# Reading the interface of a minibinder for bS6

The target is small ribosomal subunit protein bS6 from Pseudomonadota.

Target sequence: MRHYEIVFLVHPDQSEQVPQMIERYRGMIESDGGHFHRLEDWGRRQLAYPIKKAHKAHYVLMNIECSSVALAELEDAFRFNDAVLRHLILARDEAVTSPSFLARDETDRRERSEETAEGEGEPDHSANEAVVTA

Starting binder: SPEIKSNYLSLITLMKIFKAFVEEAAKEGGEKLKLMIKFIQDLMDSIDPNSNDDALAAYGRFEDFLDYFNQ

All structures and binding outcomes here are computed predictions, not laboratory measurements.

## Helices 1 and 3

Q: The starting binder is the first incumbent, the design to beat. What does F21V/F69L/N70A do to it?

A: It is predicted to weaken binding greatly, so the incumbent stays. Binder Phe21 rested against target Leu9, Leu47, Tyr49 and Arg86, while binder Asn70 hydrogen-bonded to target Gln46 and the Leu47 backbone. Alanine cannot make those side-chain bonds, which may contribute, but the variant has no reliable pose to inspect.

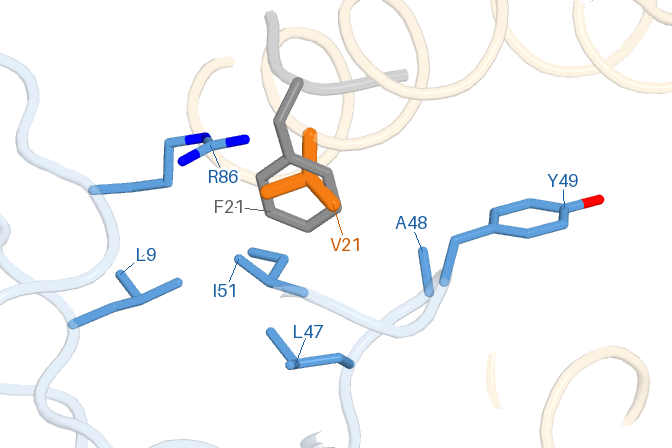
F21V near target Leu47, Tyr49 and Arg86, with the old side chain gray, the new one orange and target residues blue. These views use one predicted model apiece and draw its polar contacts as dashes; the text follows the consensus of the predictions, so the two can differ.

Q: How does L14V/K16F/E63Y fare?

A: Predicted binding weakens sharply, and the set is dropped. Valine may fall short of target Trp42, Tyr59 and Leu102, which binder Leu14 reached. Tyrosine also lacks the charge that paired binder Glu63 with target Arg45 and Arg109.

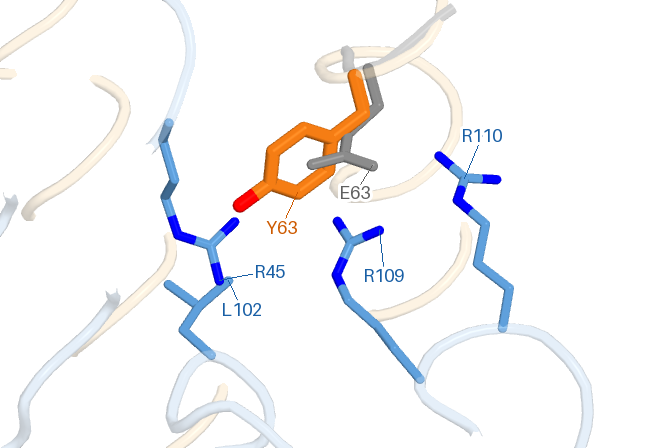
E63Y overlaid on the incumbent's pose, near target Arg45 and Arg109.

Q: What follows from P2Y/L14W/A55Y?

A: This step is predicted to weaken binding severely and is discarded. Binder Pro2 only grazed the target, so crowding at position 14, or at 55 beside target Phe101, seems a likelier cause.

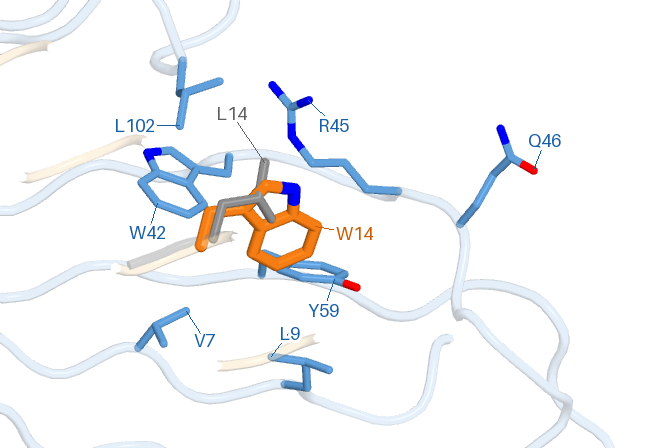
L14W overlaid on the incumbent's pose, near target Trp42, Tyr59 and Leu102.

Q: What is the effect of S6E/F21W/A55F?

A: Modelled binding is far weaker, leaving the incumbent in place. The binder's small Ser6 hydrogen-bonded to target Arg38 and the Ser98 backbone. Glutamate may be too long for that arrangement, though either enlarged aromatic could also interfere.

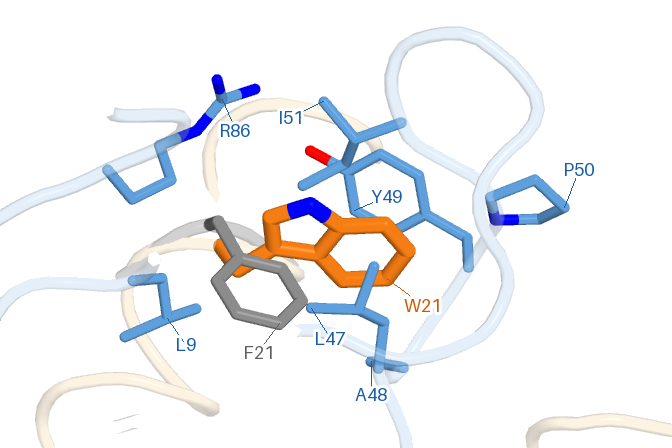
F21W overlaid on the incumbent's pose, near target Leu47, Tyr49 and Arg86.

Q: How does F21I/N70W compare?

A: The pair is predicted to weaken binding greatly and is not kept. Bulky tryptophan probably cannot reproduce the hydrogen bonds of binder Asn70, although this step does not separate the two mutations.

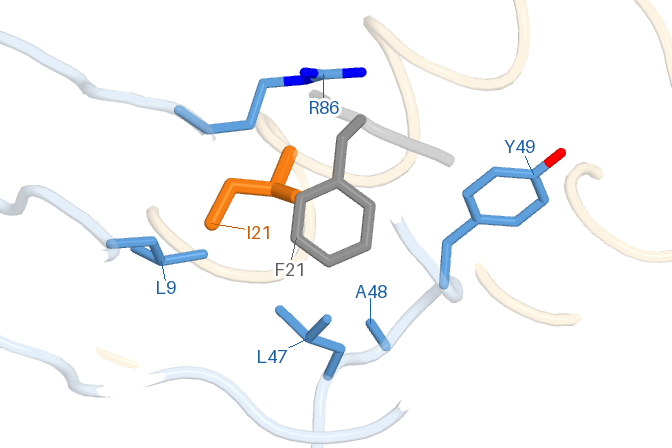
F21I beside target Leu9, Leu47, Tyr49 and Arg86.

Q: What happens with K5A/S6A/L14F?

A: Much weaker binding is predicted, so nothing carries forward. The alanines remove the groups that formed a salt bridge with target Glu94 and hydrogen bonds with target Arg38 and Ser98. Phenylalanine may also fit poorly against target Trp42.

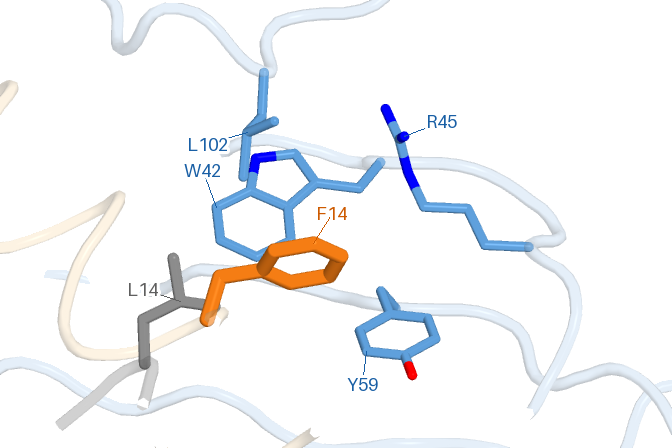
L14F beside target Trp42, Tyr59 and Leu102.

## Around the target's strands and Phe101

Q: What does L9Q/S10W/A55V do?

A: It is predicted to weaken binding drastically and is set aside. Binder Ser10 lay against target Trp42 and hydrogen-bonded to target Arg38 and Ser100, a niche probably too tight for tryptophan. Binder Leu9's packing against target Arg92 may suffer too.

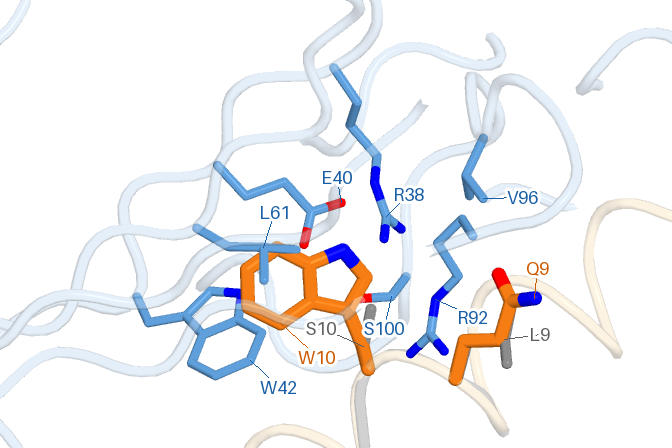
S10W and L9Q overlaid on the incumbent's pose, near target Arg38, Trp42 and Arg92.

Q: And L11Q/K16L?

A: Computed binding weakens greatly, and the incumbent holds. Binder Leu11 touched target Phe101, and binder Lys16 lay against target Leu90. Polar glutamine may suit the ring less well, and leucine may lack lysine's reach, but no dependable pose settles this.

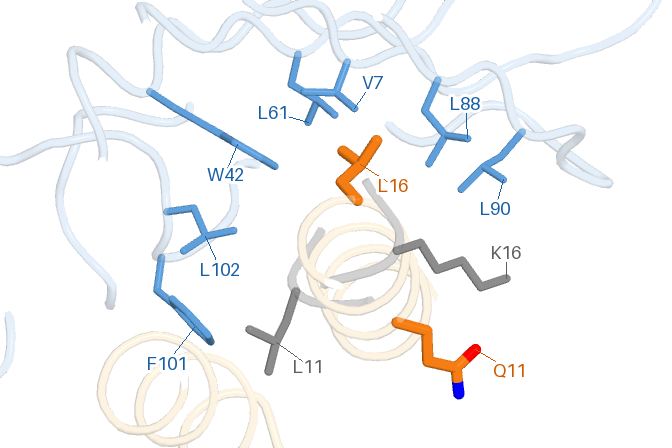
K16L and L11Q overlaid on the incumbent's pose, near target Leu90 and Phe101.

Q: How does N7Y/L14F/F21L turn out?

A: This set is predicted to weaken binding sharply and is dropped. Binder Asn7 hydrogen-bonded to the backbone of target Phe101, a geometry tyrosine is unlikely to match. L14F again comes with other mutations, so its share is unknown.

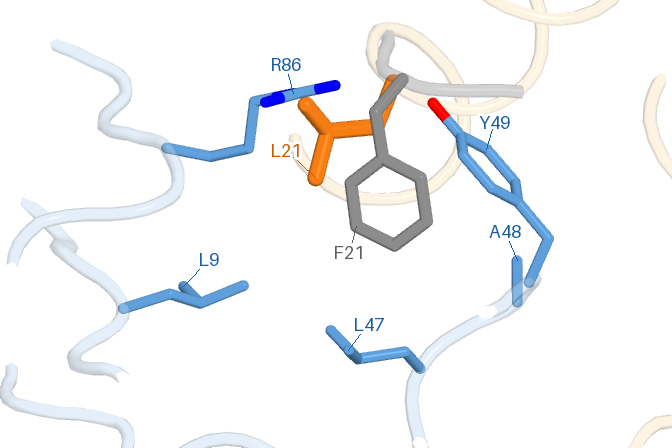
F21L overlaid on the incumbent's pose, near target Leu47, Tyr49 and Arg86.

Q: What comes of S10Y/L11I?

A: Predicted binding is far weaker, so the pair is rejected. Isoleucine keeps binder position 11 hydrophobic, which directs suspicion toward another large ring replacing the hydrogen-bonding Ser10.

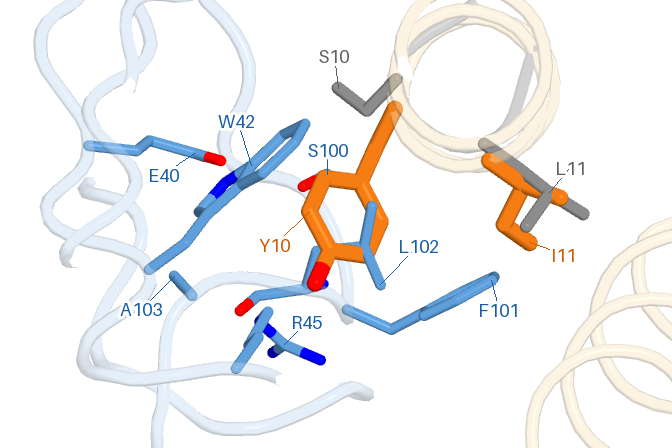
S10Y and L11I overlaid on the incumbent's pose, near target Trp42, Ser100 and Phe101.

## Around the target's Leu47–Ile51 loop and Arg86

Q: What does F21D/Y59D change?

A: It is predicted to weaken binding severely and is discarded. Binder Tyr59 hydrogen-bonded to target Arg45 and leaned on target Phe101 and Leu102. Both aspartates would put charge against largely nonpolar surfaces, probably at a cost.

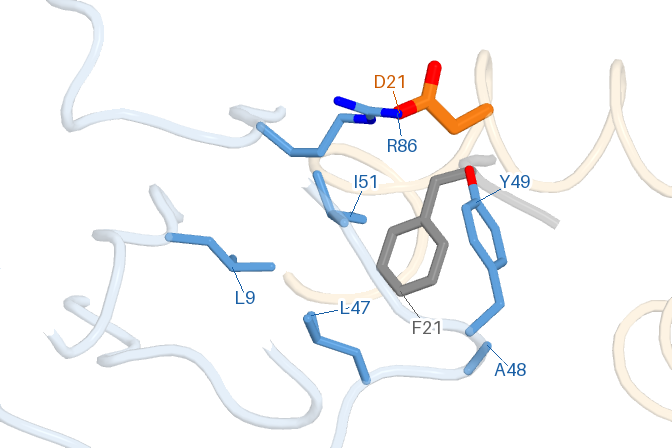
F21D overlaid on the incumbent's pose, near target Leu9, Leu47 and Tyr49.

Q: How does P2N/E3L/N70H perform?

A: Modelled binding weakens greatly, and the starting binder remains the incumbent. Binder Pro2 and Glu3 only brushed target Ser98, so disturbing the hydrogen bonds of binder Asn70 is a plausible explanation.

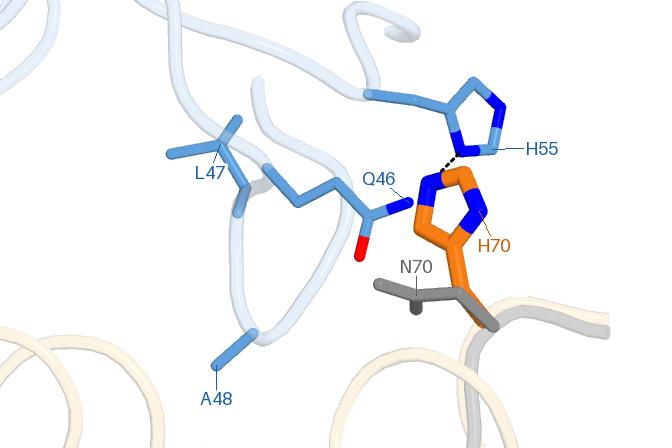
N70H beside target Gln46, Leu47 and His55.

Q: What follows from F21I/E24D/L56V?

A: This step is predicted to strengthen binding greatly, and it becomes the incumbent. Binder Ile21 meets target Ile51 and Arg86, while binder Leu33, in helix 2, picks up target Tyr49. Binder Asp24 keeps the salt bridge to target Arg86, and binder Val56 still touches target Phe101.

The smaller side chains may let the helices settle better against the loop. Since F21I also appeared in a losing pair with N70W, the credit belongs to the combination.

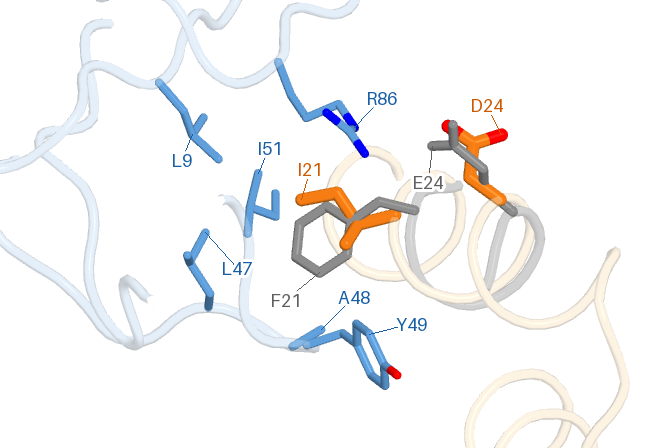
F21I and E24D beside target Tyr49, Ile51 and Arg86.

Q: What does L11E/F18Y/E63Q do to this incumbent?

A: Much weaker binding is expected, and the set is dropped. Binder Leu11 and Glu63 now make only marginal contact, whereas binder Phe18 sits against target Gln46, Leu47, Ala48 and Tyr59. An added hydroxyl might crowd that site, or the new charge near target Phe101 might be unfavorable.

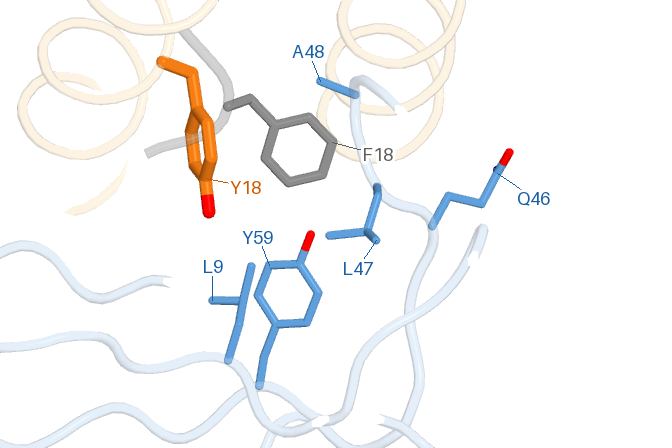
F18Y overlaid on the incumbent's pose, near target Gln46, Ala48 and Tyr59.

Q: How does F18N/A20M/D24E fare?

A: It is predicted to strengthen binding, and all three mutations carry forward. Binder Asn18 trades aromatic packing for hydrogen bonds to target Tyr59 and the Ala48 backbone. Binder Met20 reaches target Arg86, where alanine had no steady contact, and the restored Glu24 both lies against that arginine and pairs with its charge. Satisfying the loop's backbone and covering the arginine's long side chain may both help.

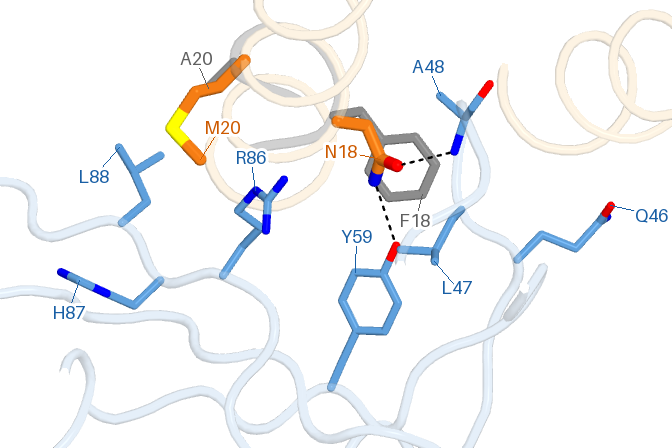
F18N and A20M beside target Ala48, Tyr59 and Arg86.

## The two ends of helix 3

Q: What is the effect of A55I/F69V?

A: Predicted binding strengthens, and both mutations are kept. Binder Ile55 offers target Phe101 more nonpolar surface than alanine did. Binder Val69 touches target Ala48, whereas phenylalanine had no steady partner. Binder Asn70 gains a hydrogen bond to target His55, while binder Met36 loses contact with target Ala48. Helix 3 may sit more snugly, though neither mutation is tested alone.

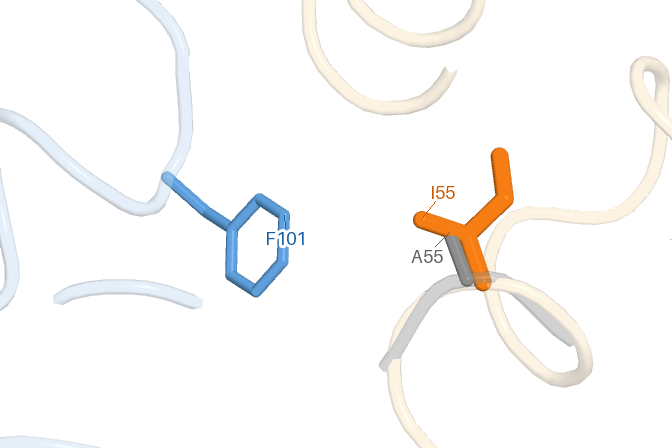
A55I beside target Phe101.

## The whole interface

The best design carries F18N/A20M/F21I/A55I/L56V/F69V and is predicted to bind far more strongly than the starting binder.

Final binder: SPEIKSNYLSLITLMKINKMIVEEAAKEGGEKLKLMIKFIQDLMDSIDPNSNDDIVAAYGRFEDFLDYVNQ

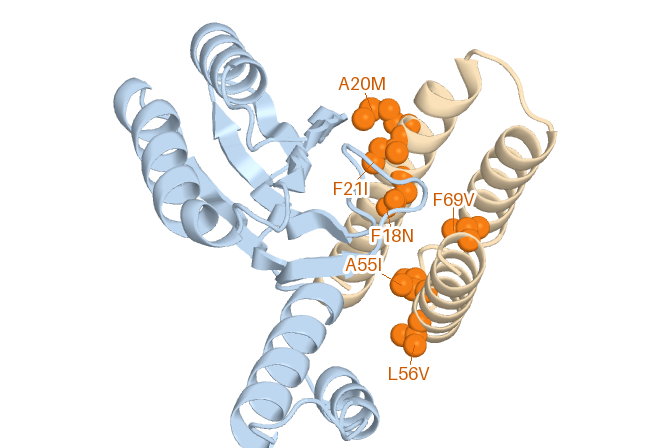
The final complex, with the target pale blue, the binder pale orange and side chains that differ from the start as orange spheres.

On binder helix 1, the predictions favor compact polar residues at 6, 7, 10 and 13, hydrogen-bonding to target Glu5, Arg38, Arg92 and the Ser98–Phe101 stretch. Aliphatic Leu14 and Ile17 of the binder cover the target's strands, while its Lys5 and Glu24 pair with target Glu94 and Arg86. Toward the target's Ala48 loop and Arg86, the favored binder combination is Asn18, Met20 and Ile21.

On binder helix 3, they favor Ile55 and Tyr59 against target Phe101, valines at 56 and 69, and hydrogen-bonding Asp67 and Asn70 near target Gln46 and Leu47.

They disfavor large rings at binder positions 10 and 14, aspartates at 21 and 59, and replacement of binder Ser6, Asn7 or Asn70. Each of these cautions rests on mutations made in groups.